User: My target is a PemK/MazF family toxin from a type II toxin-antitoxin system of Halorussus.

Its sequence is: MKYDRGDVAFGVDPFGNGKNARPWVIVSDDTHPFYGEQYVALTLTSKTWYDDGVELRDDHWVRGGMPEDSKVVTWGLGSLAHDDLDPDRWQGTLRPTAVDTCVERAVGYMGLDRQHE

The starting design, an 83-residue minibinder, is: MSEVELIRKKARLMTYVMMGFMDAILELAPPEQGPEAMALFRRLMREFRELVDRAENQEDLEAIKELLREKVEELRREHEANQ

Predicted structure:
């Protein structure tokens, strides 16, 4: 199984203590040079004080959803190996437009808009 | 290991650093402590980025991951002590 852009899954806890298994949305696609082995992702949180996130709503999902209200932490960008994701804890798939919104906000932190002024 | 493989492993390790400090600092902080929590998070992210940048091999990466695990656990203990 390979993860596609918009897939949401929990990560495997890298420390083995059960406290660091966090959910991620995949934002990379098959143009990634290591697609299938490595992915670019944004993490999610259920904490409401993260003002910089994109709040997920039911209409953002093609399939599935999160059990709690969740935000995509658009500065919470990571690089995950295939084995860092838990296929048994796949949560669903976001609509392409929802992923686009998250990625545009994340790219905005990289100063792209300032360079185009 | 190849230079590309090392770079990929560094990116992966920095993801673990972010996860660990998000979990141990930002997720645990009450809303009124947000700015202080973010400042601590940023400082630790910077410190670990410097360690990871200097890593040259798998042994270095594993040592940094162990330091990360220990620091995350320390932060959790400090939080529990202040409850």
């Amino acid at each position: 199984m390979k993860y596609d852009r918009g897939d949401v899954a929990f990560g495997v806890d890298p420390f083995g203590n059960g406290k660091n298994a966090r959910p991620w949305v995949i934002v990379s696609d098959d143009t990634h040079p290591f697609y299938g082995e490595q992915y670019v992702a944004l993490t999610l949180t259920s904490k409401t004080w993260y003002d910089d996130g994109v709040e997920l709503r039911d209409d953002h999902w093609v399939r599935g959803g999160m059990p709690e209200d969740s935000k995509v932490v658009t500065w919470g960008l990571g690089s995950l190996a295939h084995d860092d994701l838990d296929p048994d804890r796949w949560q669903g798939t976001l609509r392409p437009t929802a992923v686009d919104t998250c990625v545009e906000r994340a790219v905005g932190y990289m100063g792209l808009d300032r360079q185009h002024e | 290991m190849s230079e590309v493989e090392l770079i990929r492993k560094k990116a992966r390790l920095m993801t673990y650093v972010m996860m660990g400090f998000m979990d141990a600092i930002l997720e645990l902080a009450p809303p009124e402590q947000g700015p202080e929590a973010m400042a601590l998070f940023r400082r630790l992210m910077r410190e670990f980025r410097e360690l990871v940048d200097r890593a040259e091999n798998q042994e270095d990466l594993e040592a940094i991951k162990e330091l990360l695990r220990e620091k995350v656990e320390e932060l959790r203990r400090e939080h529990e002590a202040n409850q």

What site does it cover?

Advisor: It covers target strands bearing W24 and S79, nearby loops bearing F15, R22, W49 and W75, and D84 in a helix. Binder helix 1 supplies most contacts, with support from helices 2 and 3. All structures and binding effects here are computed rather than measured, and may be mistaken.

User: Call the best design so far the parent. Binder loop residue P31 rests on target W49, and R76 in helix 3 hydrogen-bonds to the target's K19 backbone. Does P to L at position 31, with R to Q at position 76, strengthen binding?

Advisor: No, predicted binding weakens greatly. L31 only grazes target T48 and W49, and Q76 only grazes target N20. Loosened contacts at either position could be responsible.

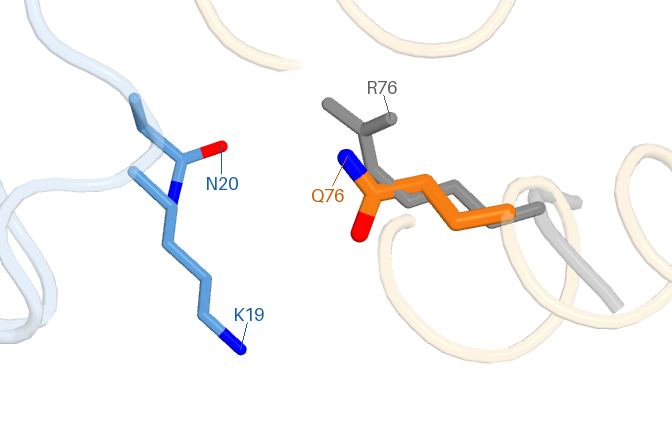
R to Q at position 76 near target K19 and N20, with the old side chain gray, the new orange and target residues blue. Only one of the repeated predictions is pictured each time, with dashes for its possible hydrogen bonds; the discussion ignores those that don't recur across predictions.

User: In helix 1, D23 pairs with target R22 and hydrogen-bonds to N20; in helix 3, K65 bonds to the target's P14 backbone. Is D to T at position 23, with K to V at position 65, a downgrade?

Advisor: No, the prediction is essentially a lateral move, and the parent stays. T23 hydrogen-bonds to target R22, perhaps offsetting the lost salt bridge, while V65 brushes target F15.

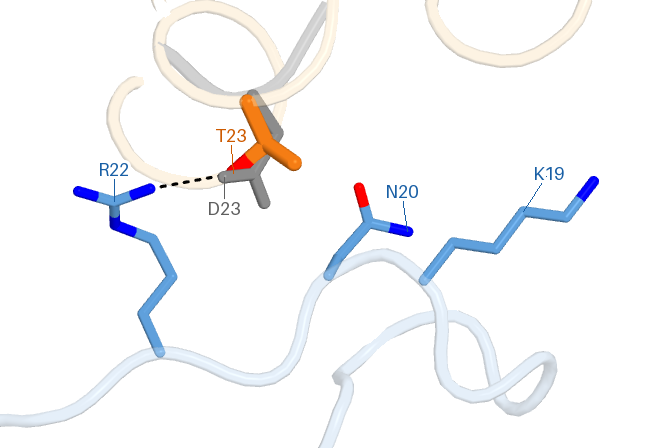
D to T at position 23, with target K19, N20 and R22.

User: In helix 1, T15 meets target W24 and the S79 backbone, and M22 nestles among target R22, V73 and W75. R76 touches target K19. Would T to Q at position 15, M to E at position 22 and R to H at position 76 tighten or loosen the grip?

Advisor: Loosen it greatly, by prediction. No reliable bound arrangement emerges, so the new contacts are unknown. Burying a charge in methionine's place is one plausible cause.

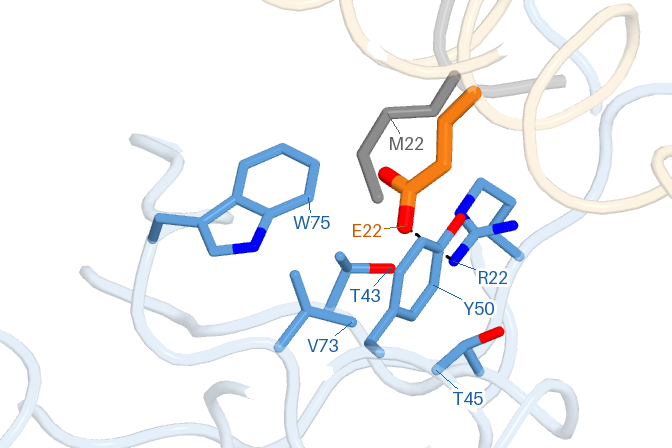
M to E at position 22, with target R22, V73 and W75.

User: Y16 in helix 1 hydrogen-bonds to target D84, M18 lies against target W24, and R69 in helix 3 against target F15. What's the verdict on Y to M at position 16, M to D at position 18 and R to A at position 69?

Advisor: Unfavourable, with much weaker predicted binding. M16 touches target P14 but loses D84, D18 leaves target W24, and A69 still meets target F15. A short, charged aspartate probably suits the tryptophan surface poorly, though its effect is not isolated.

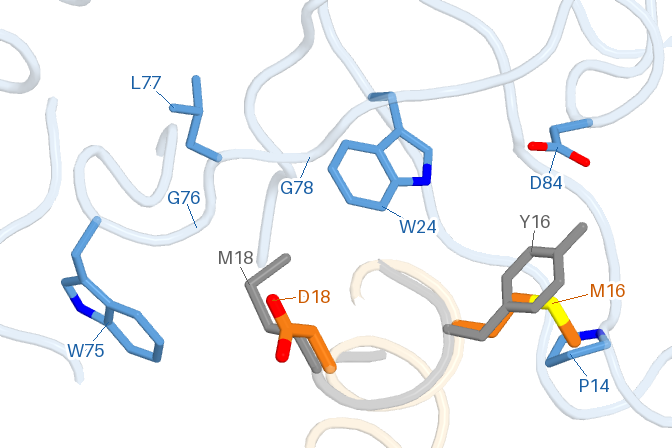
Y to M at position 16 and M to D at position 18, with target P14, W24 and D84.

User: A11 in helix 1 skims target S79, and R69 leans on target F15. Does A to E at position 11, with R to L at position 69, bind more strongly than the parent?

Advisor: No, modelled binding weakens. E11 hydrogen-bonds to target Q38 and L69 keeps target F15, but binder V4, R8 and T15 lose some packing. The glutamate may unsettle its neighbours.

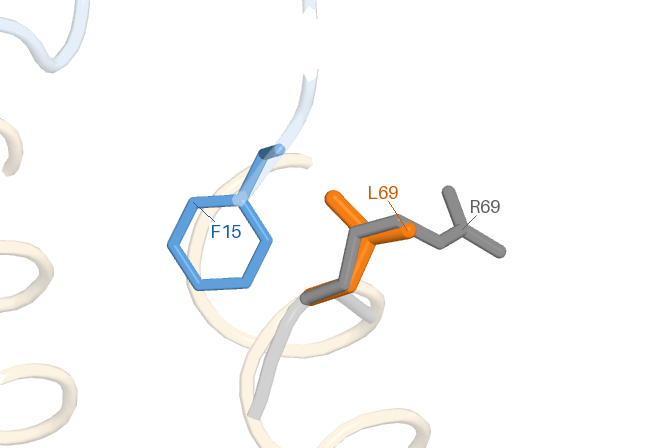
R to L at position 69, with target F15.

User: R12 in helix 1 pairs with target D84, loop residue A29 skims target W49, and F41 in helix 2 meets target W75. Should we consider R to W at position 12, A to M at position 29 and F to L at position 41 a downgrade?

Advisor: Yes, a large predicted downgrade. The mutant cannot be placed with confidence. Losing the salt bridge or the aromatic packing could contribute.

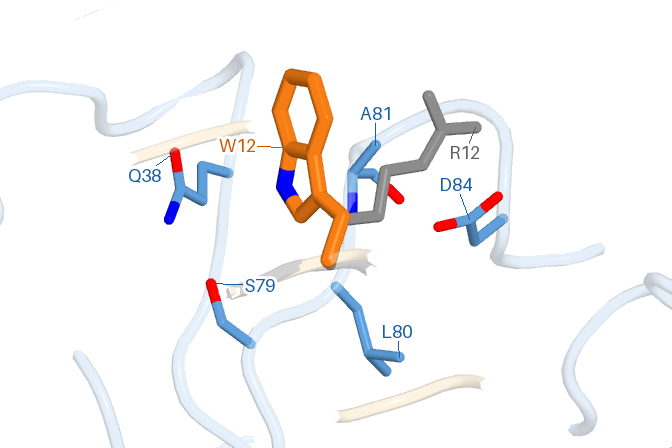
R to W at position 12, with target Q38, A81 and D84.

User: Binder T15 bonds to the target's S79 backbone, D23 pairs with target R22, and A29 skims target W49. Would T to N at position 15, D to T at position 23 and A to L at position 29 tighten or loosen the grip?

Advisor: Loosen it, the prediction says. N15 retains only target W24, T23 bonds to target R22, and L29 finds no lasting partner. Since T23 is tolerated in an earlier mutant, losing threonine's fit against the strand is the likelier cause.

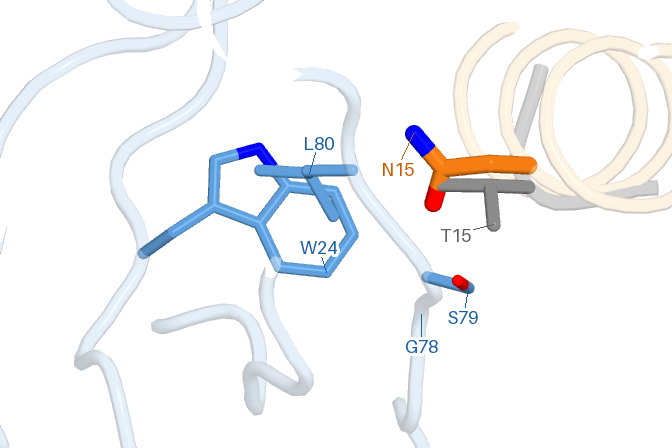
T to N at position 15, with target W24, G78, S79 and L80.

User: Along helix 1, A11 skims target S79, Y16 meets target P14 and D84, and G20 grazes target F15. What's the verdict on A to Y at position 11, Y to R at position 16 and G to S at position 20?

Advisor: Unfavourable: computed binding is far weaker. Y11 lies on target S79, R16 reaches target P14 and F15 but not D84, and S20 makes little contact. The lost tyrosine bond and reduced packing by binder V4 and R8 may outweigh the gains.

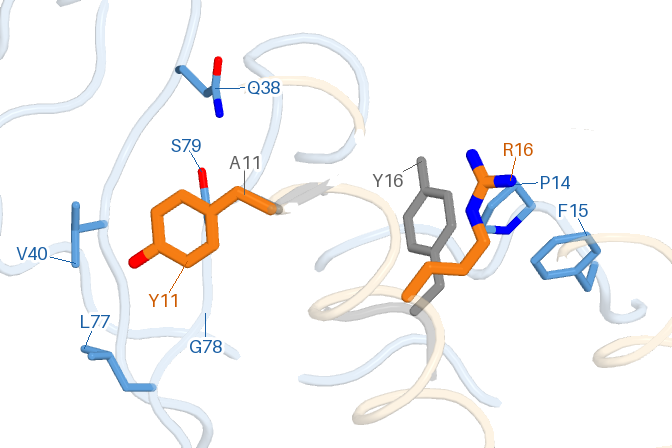
Y to R at position 16 and A to Y at position 11, with target P14, F15 and S79.

User: Loop residue A29 and G34 in helix 2 both just reach target W49. Does A to Y at position 29, with G to M at position 34, bring stronger binding?

Advisor: No, binding is expected to weaken. M34 settles against target W49 while Y29 still only grazes it, and binder D23, L26 and R76 lose some packing. The added bulk may shift the binder.

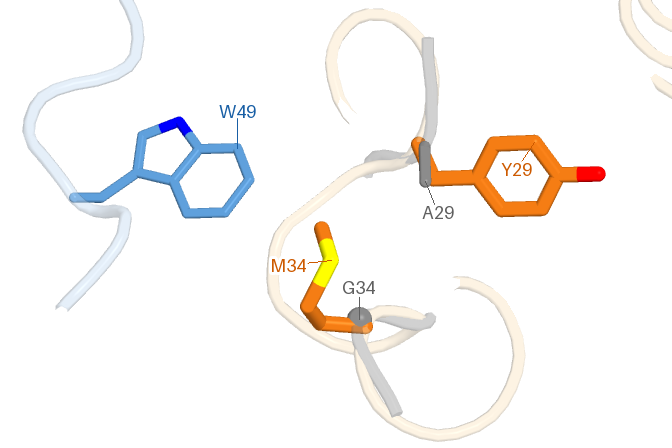
G to M at position 34 and A to Y at position 29, with target W49.

User: At opposite ends of helix 1, V4 touches target F34 and L26 touches target Y50 and W75. Is V to A at position 4, with L to I at position 26, a downgrade?

Advisor: Yes, a predicted downgrade. A4 loses steady contact, I26 turns to target W49, and binder R8 lets go of target E37 and Q38. Alanine may be too small to anchor that end.

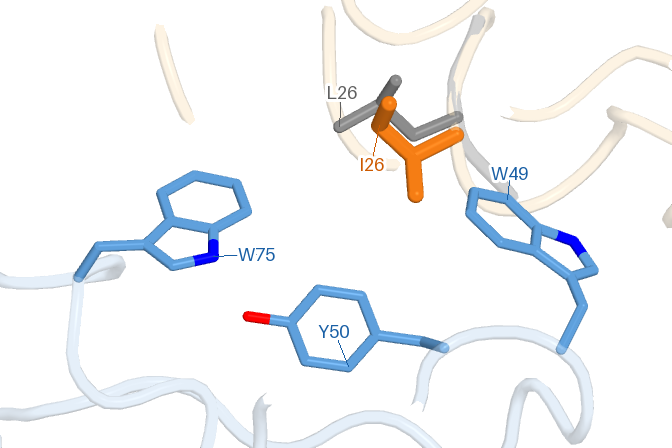
L to I at position 26, with target W49, Y50 and W75.

User: M19 in helix 1 sits among target P14, R22 and W24, L26 meets target Y50 and W75, and K65 bonds to target P14. Would M to I at position 19, L to V at position 26 and K to Y at position 65 tighten or loosen the grip?

Advisor: Tighten it, by prediction, so this mutant becomes the parent. I19 keeps methionine's partners and adds target N20, and V26 moves to target W49. Y65 preserves the backbone bond and lies against target F15. A snug branched side chain and added aromatic packing may both help, but neither is tested alone.

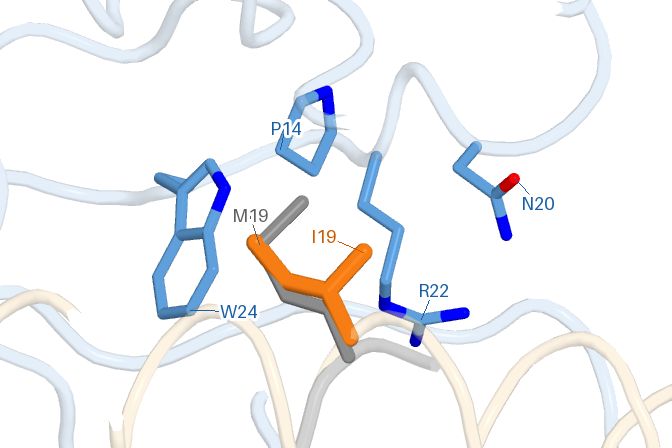
M to I at position 19, with target P14, N20, R22 and W24.

User: In this parent, M22 touches target R22 and W75, D23 engages target N20 and R22, and R69 meets target F15. What's the verdict on M to I at position 22, D to S at position 23 and R to K at position 69?

Advisor: Unfavourable, with weaker modelled binding. I22 retains only target W75, S23 just hydrogen-bonds to target R22, and K69 keeps target F15. Thinner packing around target R22 is a likely reason.

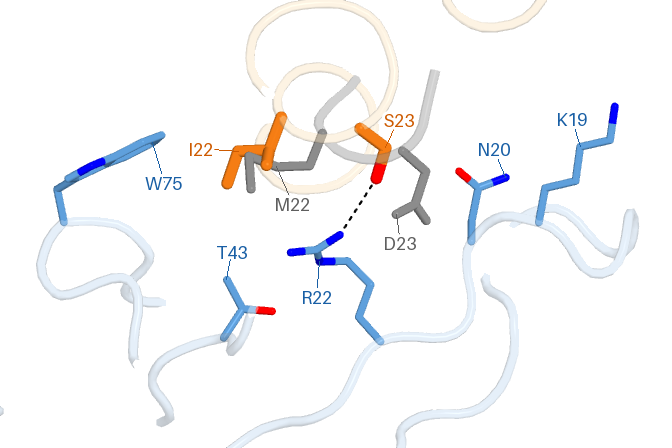
M to I at position 22 and D to S at position 23, with target N20, R22 and W75.

User: Binder A11 skims target S79, and M38 in helix 2 touches target W75. Does A to N at position 11, with M to Y at position 38, strengthen binding?

Advisor: Yes, stronger binding is predicted, and both replacements pass into the parent. N11 remains marginal, whereas Y38 contacts target W49, Y50 and W75, and binder M22 regains target V73. A broad ring plausibly suits this aromatic cluster, although no mutant separates the two replacements.

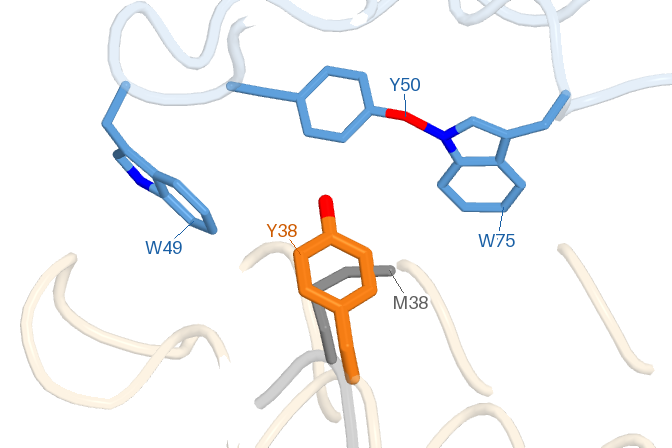
M to Y at position 38, with target W49, Y50 and W75.

User: In helix 1, R8 bonds to target E37 and Q38, Y16 bonds to target D84, and G20 grazes target F15. Should we count R to L at position 8, Y to F at position 16 and G to K at position 20 as a downgrade?

Advisor: Yes, a large one in the predictions. L8 and F16 keep their packing but lose those polar bonds. K20 pairs with target D13 and meets F15, yet binder D23 and Y65 lose hydrogen bonds. The new salt bridge apparently cannot repay these losses.

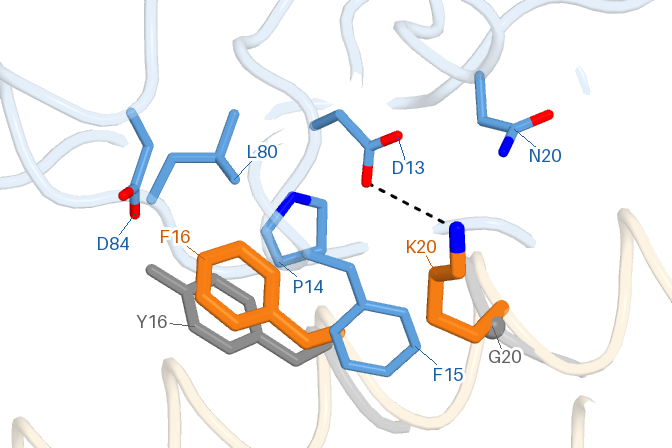
Y to F at position 16 and G to K at position 20, with target D13, F15 and D84.

User: Binder M22 lies against target R22, T43, V73 and W75, D23 pairs with target R22, and R76 touches target K19. Would M to K at position 22, D to E at position 23 and R to W at position 76 tighten or loosen the grip?

Advisor: It is expected to loosen greatly, with no dependable picture of the complex. Lysine would bring positive charge into a largely nonpolar patch beside target R22, which may be costly, though the other replacements could matter too.

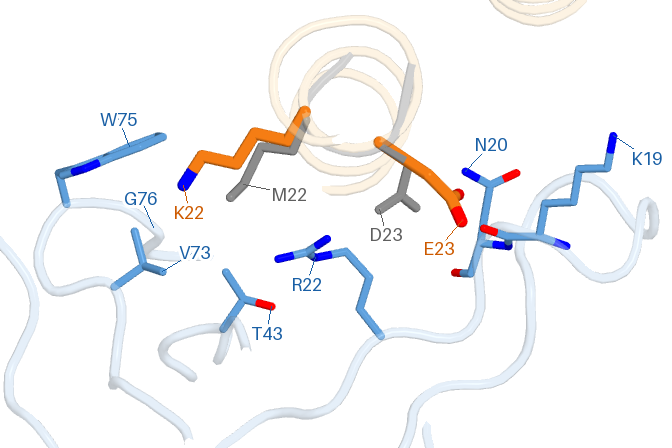
M to K at position 22 and D to E at position 23, laid onto the parent's pose, with target R22, V73 and W75.

User: Binder I19 contacts target P14, N20, R22 and W24, D23 pairs with target R22, and P31 rests on target W49. What's the verdict on I to Q at position 19, D to N at position 23 and P to E at position 31?

Advisor: Unfavourable, with far weaker computed binding. Most contacts survive, but Q19 loses target N20, N23 cannot form the salt bridge, and binder M22 slips from target T43 and V73. The contacts only partly explain so large a drop; burying a polar amide or losing proline's rigidity may add to it.

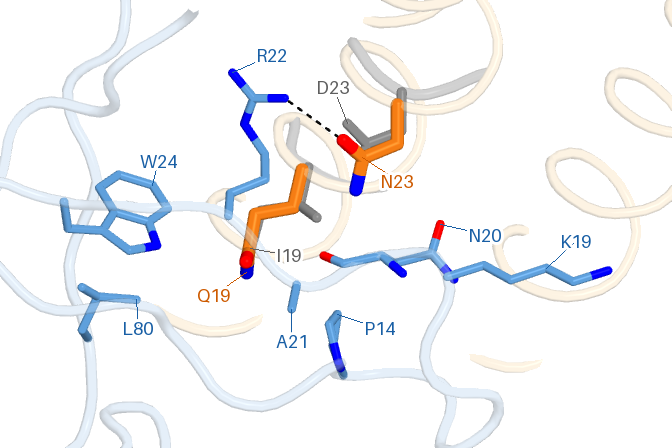
I to Q at position 19 and D to N at position 23, with target P14, N20, R22 and W24.

User: Binder R12 lies on target A81 and pairs with D84, while E80 in helix 3 brushes target K19. Is R to Q at position 12, with E to L at position 80, a downgrade?

Advisor: Yes, a predicted downgrade. Q12 merely skims target Q38, S79 and A81, and binder L80 has no stable partner. The missing salt bridge seems the likeliest cause.

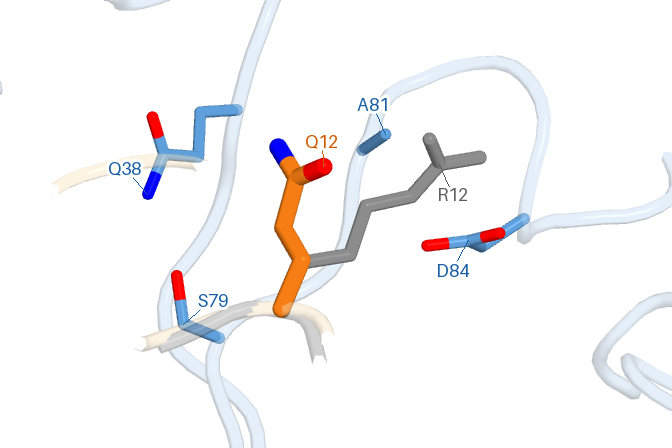
R to Q at position 12, with target Q38, S79, A81 and D84.

User: Binder T15 bonds to the target's S79 backbone, and E27 engages target R22, T45 and K47. Would T to V at position 15, with E to N at position 27, tighten or loosen the grip?

Advisor: Loosen it greatly, by prediction, leaving no trustworthy placement. Valine has threonine's shape without its hydroxyl, and asparagine lacks glutamate's charge and reach, so either could remove a polar anchor.

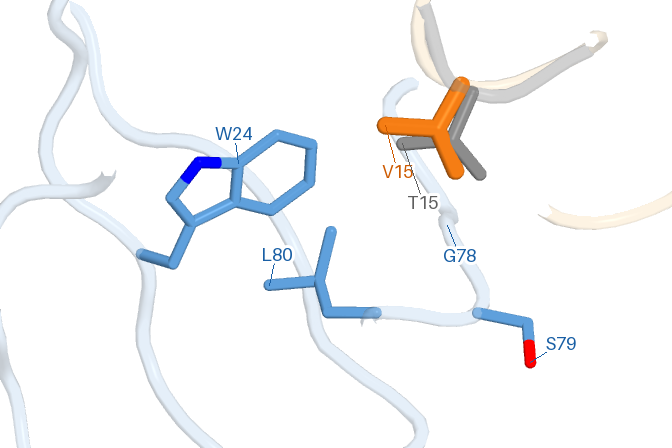
T to V at position 15, with target W24, G78, S79 and L80.

User: Which design comes out best?

Advisor: The best carries M to I at position 19, L to V at position 26, K to Y at position 65, A to N at position 11 and M to Y at position 38. Its predicted binding is far better than the starting design's, and its interface is modelled confidently.

Its sequence is: MSEVELIRKKNRLMTYVMIGFMDAIVELAPPEQGPEAYALFRRLMREFRELVDRAENQEDLEAIYELLREKVEELRREHEANQ

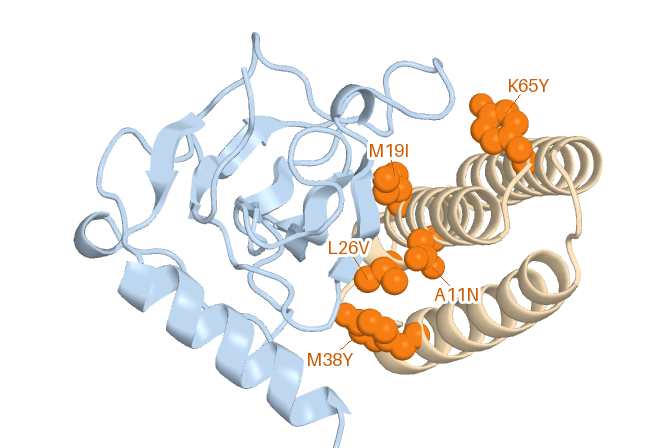
The whole final complex, with the target pale blue, the binder pale orange and side chains that differ from the start as orange spheres.

User: What does this target want from a binder?

Advisor: The predictions favor a nonpolar centre on helix 1, with M18, I19 and M22 covering target W24 and W75. Polar anchors surround it: R8 for target E37, R12 and Y16 for target D84, T15 for the target's S79 backbone, and E27 and the more forgiving D23 for target R22. The best design also sets binder Y38 against target W49, Y50 and W75, and binder Y65 against target F15.

They disfavor charges at binder positions 18 and 22, a polar residue at 19, extra bulk around 29 and 34, and stripping the polar anchors. Because every mutant combines replacements, these preferences for individual positions remain inferences.